Designing a minibinder for a DUF4325 domain-containing protein

The target is a DUF4325 domain-containing protein from Colwelliaceae.

Target sequence: MITYDLKDFSVTPFGRYKTDSPYSAEAFREILILKLNEAIEQEDVVTIILDNVYGLGSSFLEESFGGLVRKGYFTKDQLLSSSPRLLNFETEHDFYLEEIEEYINTART

Starting binder: SLLSEMKKQLILMLRALVEEYRDNGELLAIFEQLLEAVEDADDDDDDDEEDFYEDMMNLIRSILQAAQ

Co-folded model of the target and the binder:
Amino acid sequence: MITYDLKDFSVTPFGRYKTDSPYSAEAFREILILKLNEAIEQEDVVTIILDNVYGLGSSFLEESFGGLVRKGYFTKDQLLSSSPRLLNFETEHDFYLEEIEEYINTART
Amino acid sequence: SLLSEMKKQLILMLRALVEEYRDNGELLAIFEQLLEAVEDADDDDDDDEEDFYEDMMNLIRSILQAAQ
């Protein structure tokens, strides 16, 4: 299992684009793509730890995870419908999971 | 404009927070980083810019809540 703690990217990730912040969703997505590709090559899965940062905005979550599909890096089935599931989260906040899965499932390509 | 007023209010708030937390190294560094991001923000009148300021407000609120 490949585990990535979002706090190691930033304790205050925010914004969509690198022009907003060096700790934006666009910047995080580059790391996320590398981890997902590593997991595919290793026949493994990725778990992102969400609860060690101060907060996560909807724009950051949509651009980070919805953007994986919307920008054409992965399909929603690759991310959420694989066995075992490729993209996973560790959080005590169910609404983060609900938002992320909605963003991935409704992403337009 | 609404975005110009949101930006001004955020800058004033962040400057006050930098002063209030000047003796807390972690929070000081965080608020200084956020202040710089708001000061450098593009003033375009579009939906992405409004989301930026709203997300910033929510992030500040979450930080303060964690600081108790």
């Amino acid at each position: 299992m490949i585990t990535y703690d979002l706090k190691d990217f930033s304790v205050t990730p925010f914004g969509r684009y690198k022009t907003d912040s060096p700790y934006s969703a666009e910047a995080f997505r580059e790391i996320l793509i590398l981890k997902l590709n590593e997991a595919i090559e290793q026949e493994d899965v990725v778990t992102i730890i969400l609860d060690n940062v101060y907060g996560l905005g909807s724009s950051f979550l949509e651009e980070s995870f919805g953007g994986l599909v919307r920008k054409g890096y992965f399909t929603k089935d690759q991310l959420l419908s694989s066995s075992p599931r490729l993209l996973n989260f560790e959080t005590e906040h169910d609404f983060y999971l609900e938002e992320i899965e909605e963003y991935i499932n409704t992403a337009r390509t | 404009s609404l975005l110009s007023e949101m930006k001004k209010q955020l800058i004033l708030m962040l400057r006050a927070l930098v002063e209030e937390y000047r003796d807390n190294g972690e929070l000081l560094a965080i608020f200084e980083q956020l202040l710089e991001a708001v000061e450098d923000a593009d003033d375009d009148d579009d939906d992405d810019e409004e989301d930026f300021y709203e997300d910033m407000m929510n992030l500040i609120r979450s930080i303060l809540q964690a600081a108790q």

All structures and outcomes here are predictions, with no measurement of binding behind them.

Problem. What does E26I, in the binder's second helix, do to the starting design?

Solution. The calculation disfavors it. Binder E26 forms a hydrogen bond with target Y54, which an isoleucine side chain cannot do, and the new design has no reliable placement on the target. Losing that polar link may contribute. The starting design stays.

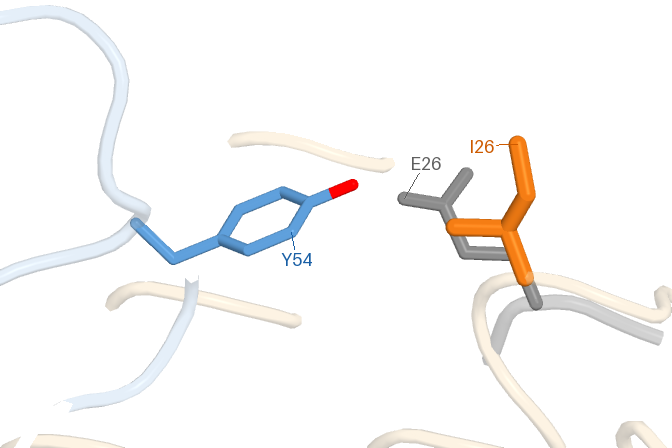
E26I beside target Y54, with the old side chain in gray, the new one in orange and the target in blue. Each close-up shows one of several predicted models, with close polar atoms joined by dashes; some don't hold up in repeat predictions, and the text doesn't count them.

Problem. How does the starting design fare with E5R/L12T/V18I/I63V?

Solution. This set is disfavored, and its position on the target is uncertain. The three first-helix positions have no lasting target contact, whereas binder I63, in the third helix, rests against target T12 and Y54. The shorter valine may fill that space less well, but the others could affect the fold. None is kept.

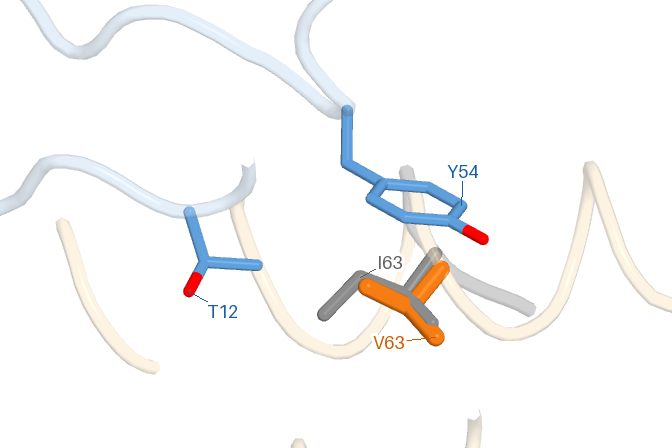
I63V with target T12 and Y54.

Problem. What follows from A37I, in the second helix?

Solution. The calculation strongly favors it. Binder A37 touches target F14, and isoleucine keeps that contact while extending to target S21. A larger nonpolar side chain probably fills room that alanine leaves empty. Although binder D48 no longer lies against target Y17, this becomes the best design so far.

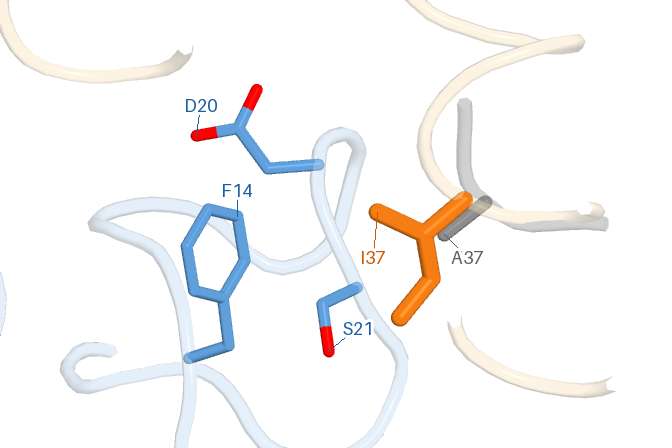
A37I with target F14, D20 and S21.

Problem. With I37 in place, what is the effect of L27M/F52W?

Solution. The pair is disfavored and is dropped. Binder position 27 only grazes target Y54 as either residue, and W52, in the third helix, meets target F14 and D20 just as F52 does. The larger ring finds no new partner, but the contacts do not explain the decline.

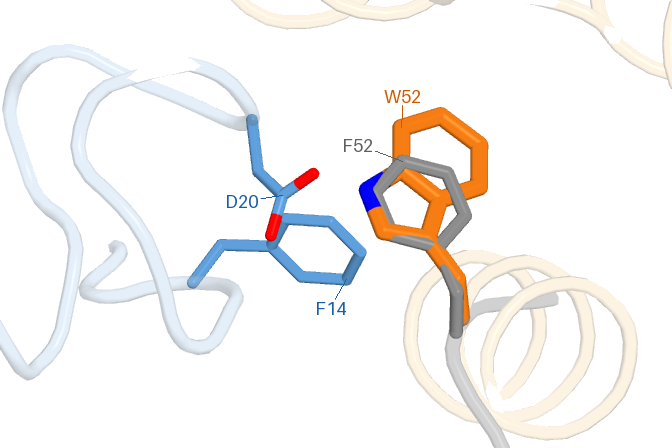
F52W with target F14 and D20.

Problem. How does I30M/Q33H/D55Q/S62N compare with the best design so far?

Solution. It is strongly disfavored, so the best design so far stands. Binder M30 adds target V11 to its contact with Y54, H33 stays against target Y23, and N62 forms a hydrogen bond to the target's Y54 backbone. However, Q55 gives up the hydrogen bond from binder D55 to target S59, touching target F14 and G57, and binder F52 leaves target D20. These losses may outweigh the gains, though no single replacement can be blamed.

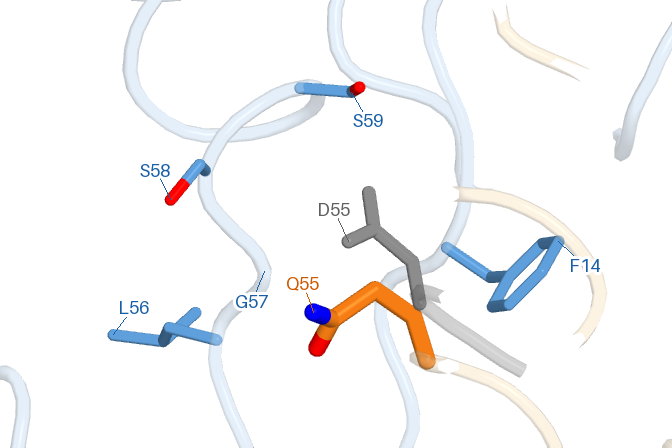
D55Q with target F14, L56, G57, S58 and S59.

Problem. What happens with A41Y, in the loop after the binder's second helix?

Solution. The replacement is favored and carried forward. Alanine makes no lasting contact, while tyrosine reaches target D20, and binder I37 now also touches target P22. The broader coverage of this target loop plausibly outweighs a new closeness between two negative charges, binder D46 and target D20.

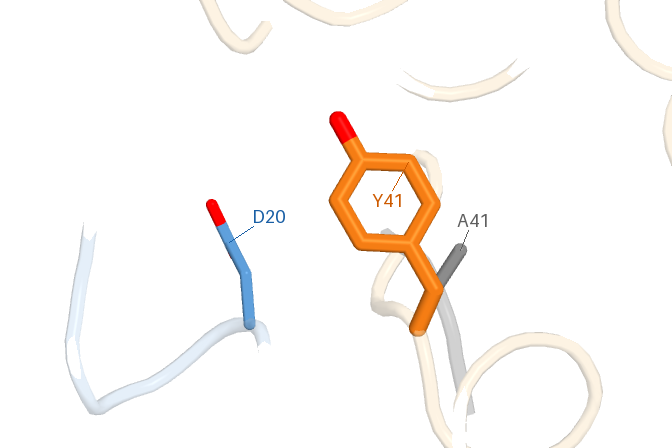
A41Y beside target D20.

Problem. Starting from the design with I37 and Y41, what does L27I/F52Y/M56F/A66E do?

Solution. The calculation strongly disfavors it, and it is set aside. Binder Y52 gains a hydrogen bond to the target's D20 backbone, and Q33 gains one to target Y23. F56 still meets target F14, while I27 and E66 keep their predecessors' contacts with target Y54. But binder I37 loses target F14, and the salt bridge from binder D48 to target R16 disappears. Bulkier rings around F14 may disturb the fit.

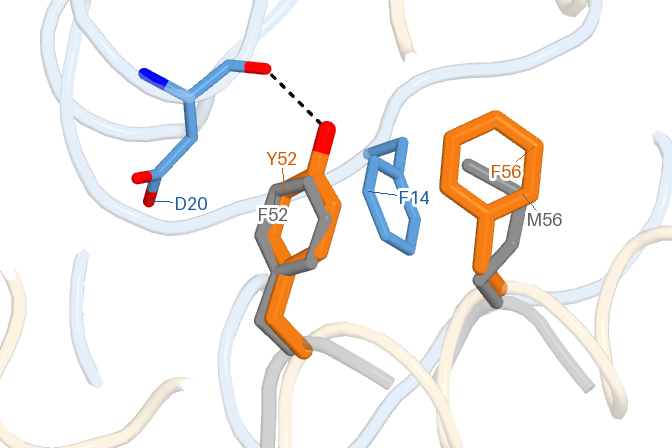
F52Y and M56F with target F14 and D20.

Problem. How does the same parent fare with I30Q/Q33A/D48E/S62L?

Solution. This design is heavily disfavored, with no dependable binding arrangement, and is not kept. In the parent, binder I30 lies against target Y54, Q33 against target Y23, and D48 pairs with target R16 and Y17, while S62 only brushes target Y54. Making position 30 polar and shortening position 33 could weaken both tyrosine contacts, though the effects cannot be separated.

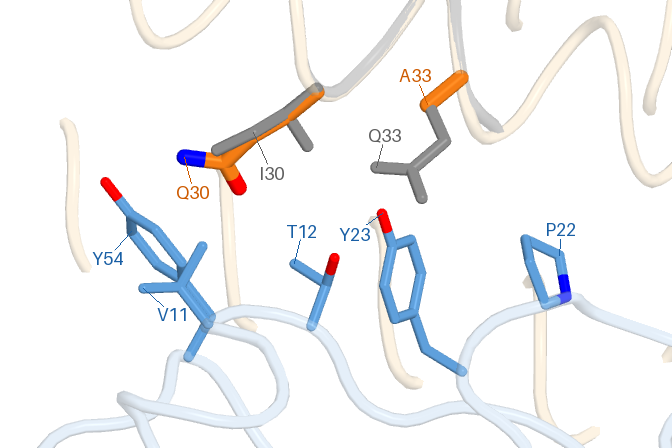
I30Q and Q33A, overlaid on the earlier design's pose, with target V11, T12, P22, Y23 and Y54.

Problem. What is the result of Y41M/D48E/D55N/I63Y?

Solution. It is strongly disfavored and discarded. All four binder positions touch the target in the parent: Y41 at D20, D48 at R16 and Y17, D55 at F14 and S59, and I63 at T12 and Y54. Removing the charge at 55 or crowding position 63 might hurt, but the new complex is too uncertain to show which contacts survive.

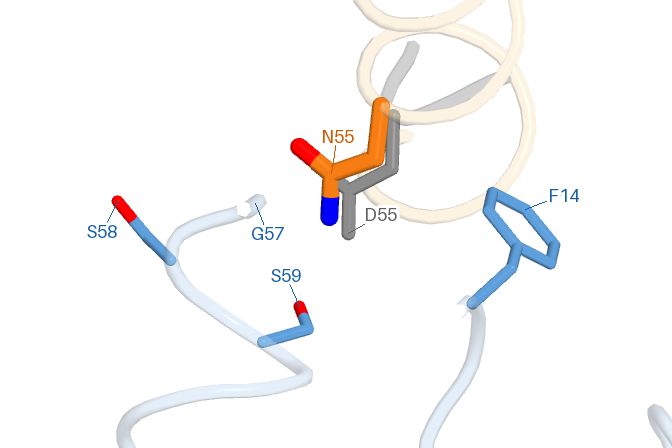
D55N, overlaid on the earlier design's pose, with target F14, G57, S58 and S59.

Problem. How does Y41F/F52Y/D55P/A66L change the prediction?

Solution. The calculation disfavors it by a wide margin, leaving the parent in place. Binder F41 touches target F14 instead of D20, Y52 gains a hydrogen bond to target D20, and L66 remains against target Y54. P55 loses the hydrogen bond to target S59, and proline may also distort the third helix. Binder D51 takes over links to target R16 and S59, but evidently without making up for the other changes.

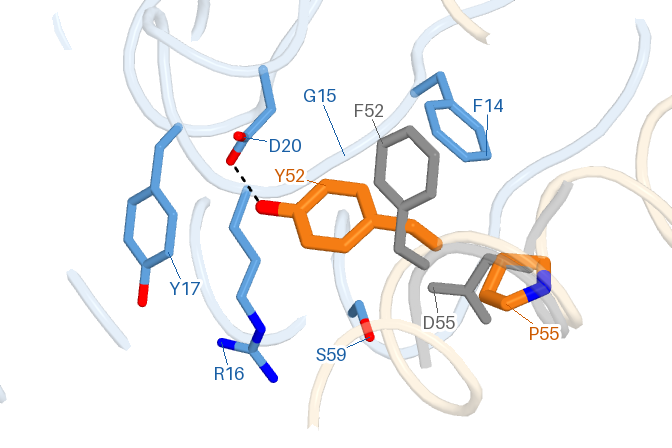
F52Y and D55P with target F14, G15, R16, Y17, D20 and S59.

Problem. What does E26I/I30F/Y41L/D48K do to the best design so far?

Solution. It is strongly disfavored, yields no trustworthy placement and is dropped. The replacements remove the binder's E26 hydrogen bond to target Y54, enlarge position 30 beside that tyrosine, and take away the ring that meets target D20. Binder K48 also puts a positive charge where aspartate paired with the positive target R16. Any of these could contribute.

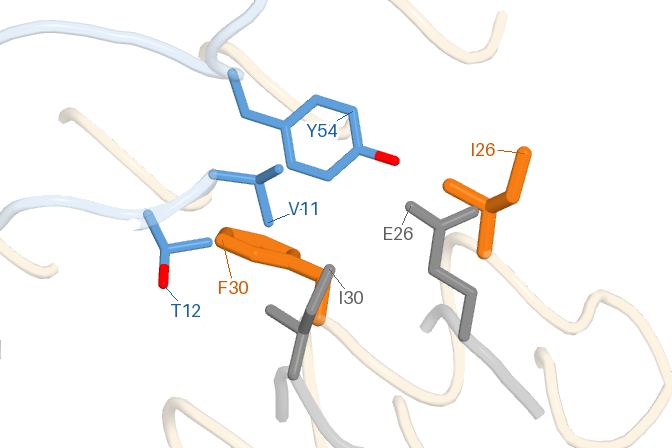
I30F and E26I with target V11, T12 and Y54.

Problem. What is the effect of I37N/D48E?

Solution. The pair is strongly disfavored and is not retained. Binder E48 preserves the salt bridge to target R16 and the hydrogen bond to target Y17. N37, however, keeps only target S21, losing F14 and P22, and binder Y41 leaves target D20. The polar asparagine is the likelier cause, in keeping with the earlier gain from isoleucine here.

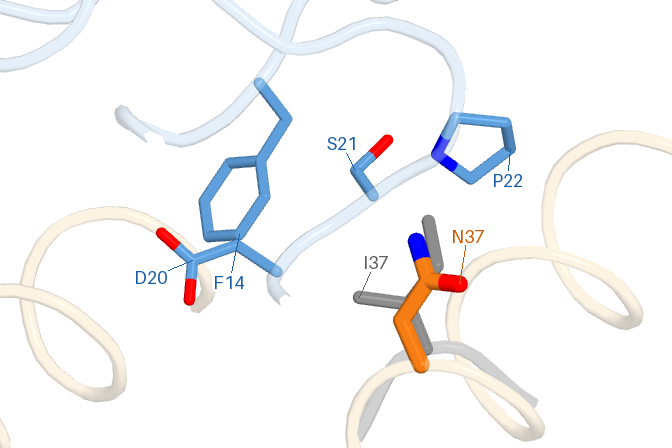
I37N with target F14, D20, S21 and P22.

Problem. How does E32S/D55E compare with the best design so far?

Solution. The calculation favors it, and both replacements are carried forward. Binder position 32, in the second helix, stays clear of the target. E55 keeps the contact with target F14 and the hydrogen bond to target S59, and adds one to the S59 backbone. Its longer reach probably suits this polar site, though it is not tested alone. Binder I37 loses target F14 in this model, while binder D46 no longer sits near the like-charged target D20.

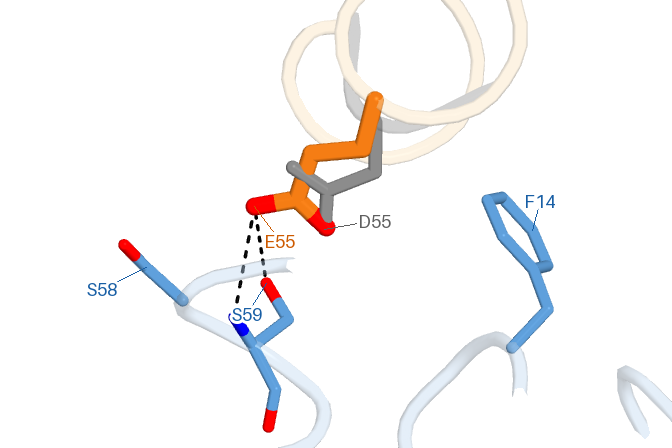
D55E with target F14, S58 and S59.

Problem. Building on S32 and E55, what does K8E/L12T/D46A/D51T do?

Solution. This set is favored and becomes the best design so far. Binder positions 8, 12 and 46 have no lasting target contact before or after, and position 51 only skims target S59. The salt bridge from binder D48 to target R16 is lost, so it appears dispensable. Contacts do not explain the gain, which might come from removing charges in the acidic start of the third helix.

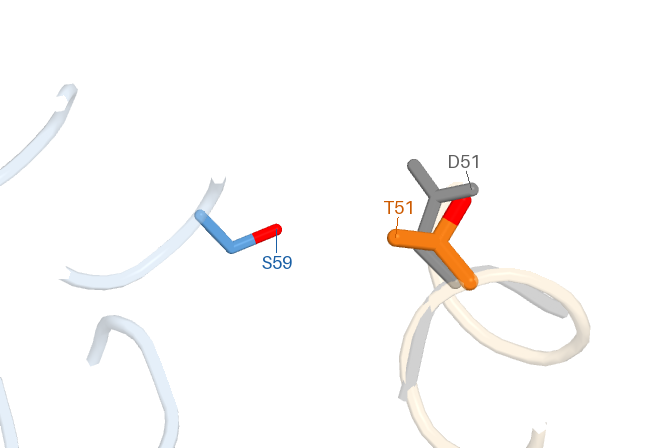
D51T beside target S59.

Problem. How does this design respond to I30V/Q33K/D48E/M56N?

Solution. The result is strongly disfavored, with no reliable position on the target, and is set aside. In the parent, binder I30 meets target V11 and Y54, Q33 meets target Y23, and M56 meets target F14, while D48 is no longer engaged. Shrinking position 30 and placing a polar asparagine beside the F14 ring are plausible, unproven causes.

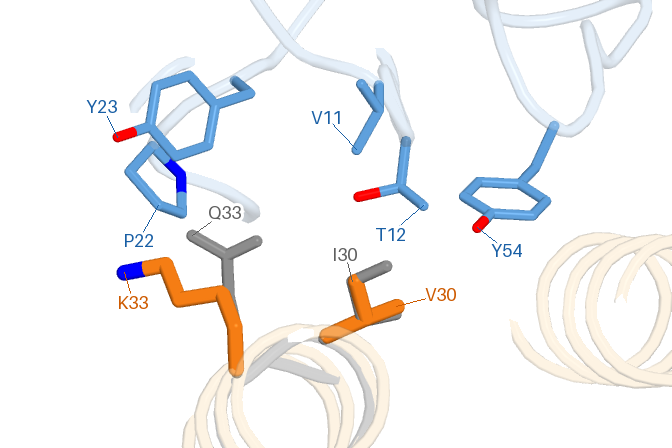
I30V and Q33K, overlaid on the earlier design's pose, with target V11, T12, P22, Y23 and Y54.

Problem. What follows from E20K/L64V, in the binder's first and third helices?

Solution. The calculation is essentially indifferent, so the parent stays. Neither position engages the target before or after. The hydrogen bond from binder E26 to target Y54 disappears, suggesting that this bond alone may not account for the E26I result.

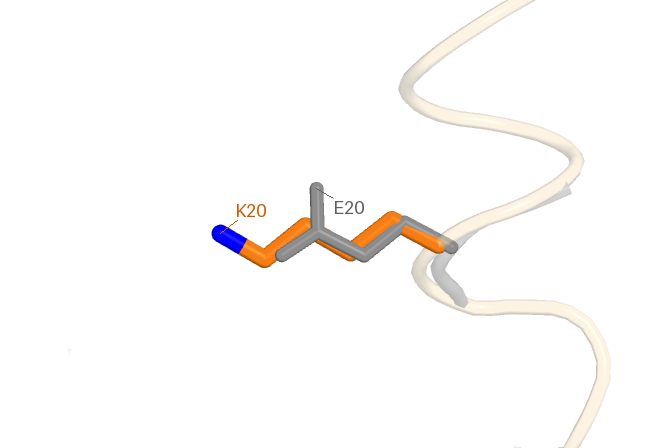
E20K, with no target residue close enough to draw.

Problem. What does E50Y, in the third helix, contribute?

Solution. It is neither favored nor disfavored, and is not adopted. Binder position 50 has no lasting target contact as glutamate or tyrosine, so the ring presumably has nothing to rest against.

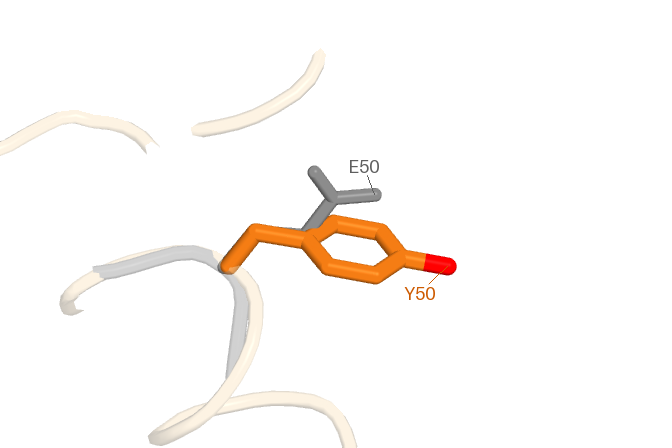
E50Y, with no target residue near enough to show.

Problem. What happens with L59V, also in the third helix?

Solution. The calculation disfavors it, so leucine stays. Binder V59 still touches target T12 and F14 and adds G55, whose backbone gains a hydrogen bond from binder S62. Yet binder E26 and I30 both lose target Y54, and I37 loses target P22. The shorter side chain may shift the binder at the expense of its second helix.

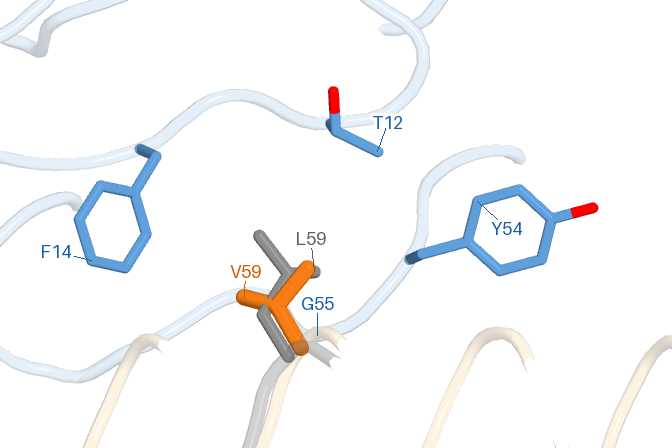
L59V with target T12, F14, Y54 and G55.

Problem. How does M13A, in the first helix, affect the best design so far?

Solution. The prediction is about unchanged, and methionine is retained. Neither side chain at binder position 13 makes lasting contact with the target, which fits the neutral result.

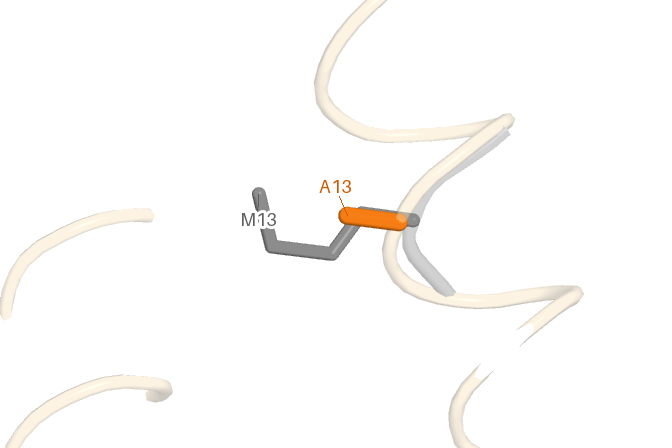
M13A, with no target residue within drawing range.

The best design overall carries K8E/L12T/E32S/A37I/A41Y/D46A/D51T/D55E. The calculation strongly favors it over the start, and its interface is confidently predicted.

Final binder: SLLSEMKEQLITMLRALVEEYRDNGELLAIFSQLLEIVEDYDDDDADDEETFYEEMMNLIRSILQAAQ

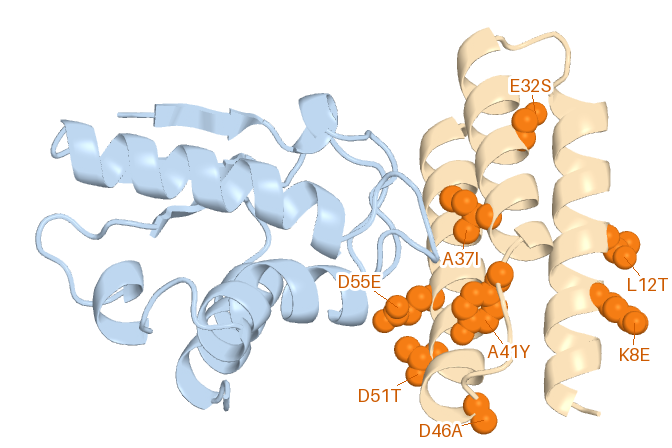
The final complex, with the target in pale blue, the binder in pale orange and the side chains that differ from the start as orange spheres.

Against this target, the predictions favor nonpolar side chains around target F14, supplied by binder I37, F52, M56 and L59. The clearest lessons come from single replacements: isoleucine over alanine at 37, tyrosine over alanine at 41 to reach target D20, and leucine over valine at 59. Around target Y54, the favored design keeps nonpolar I30, I63 and A66 along with the hydrogen-bonding E26, while binder Q33 rests against target Y23. At binder position 55, the predictions point to glutamate, which in the final model forms hydrogen bonds with target S59 and the backbone of S58 and S59.

The predictions argue against isoleucine at binder position 26. Less certainly, because these replacements come in groups, they argue against polar residues at 30, 37 or 56, larger rings at 52, and loss of the acid at 55. They favor preserving the fit across target F14 and Y54 over gaining extra hydrogen bonds at its expense.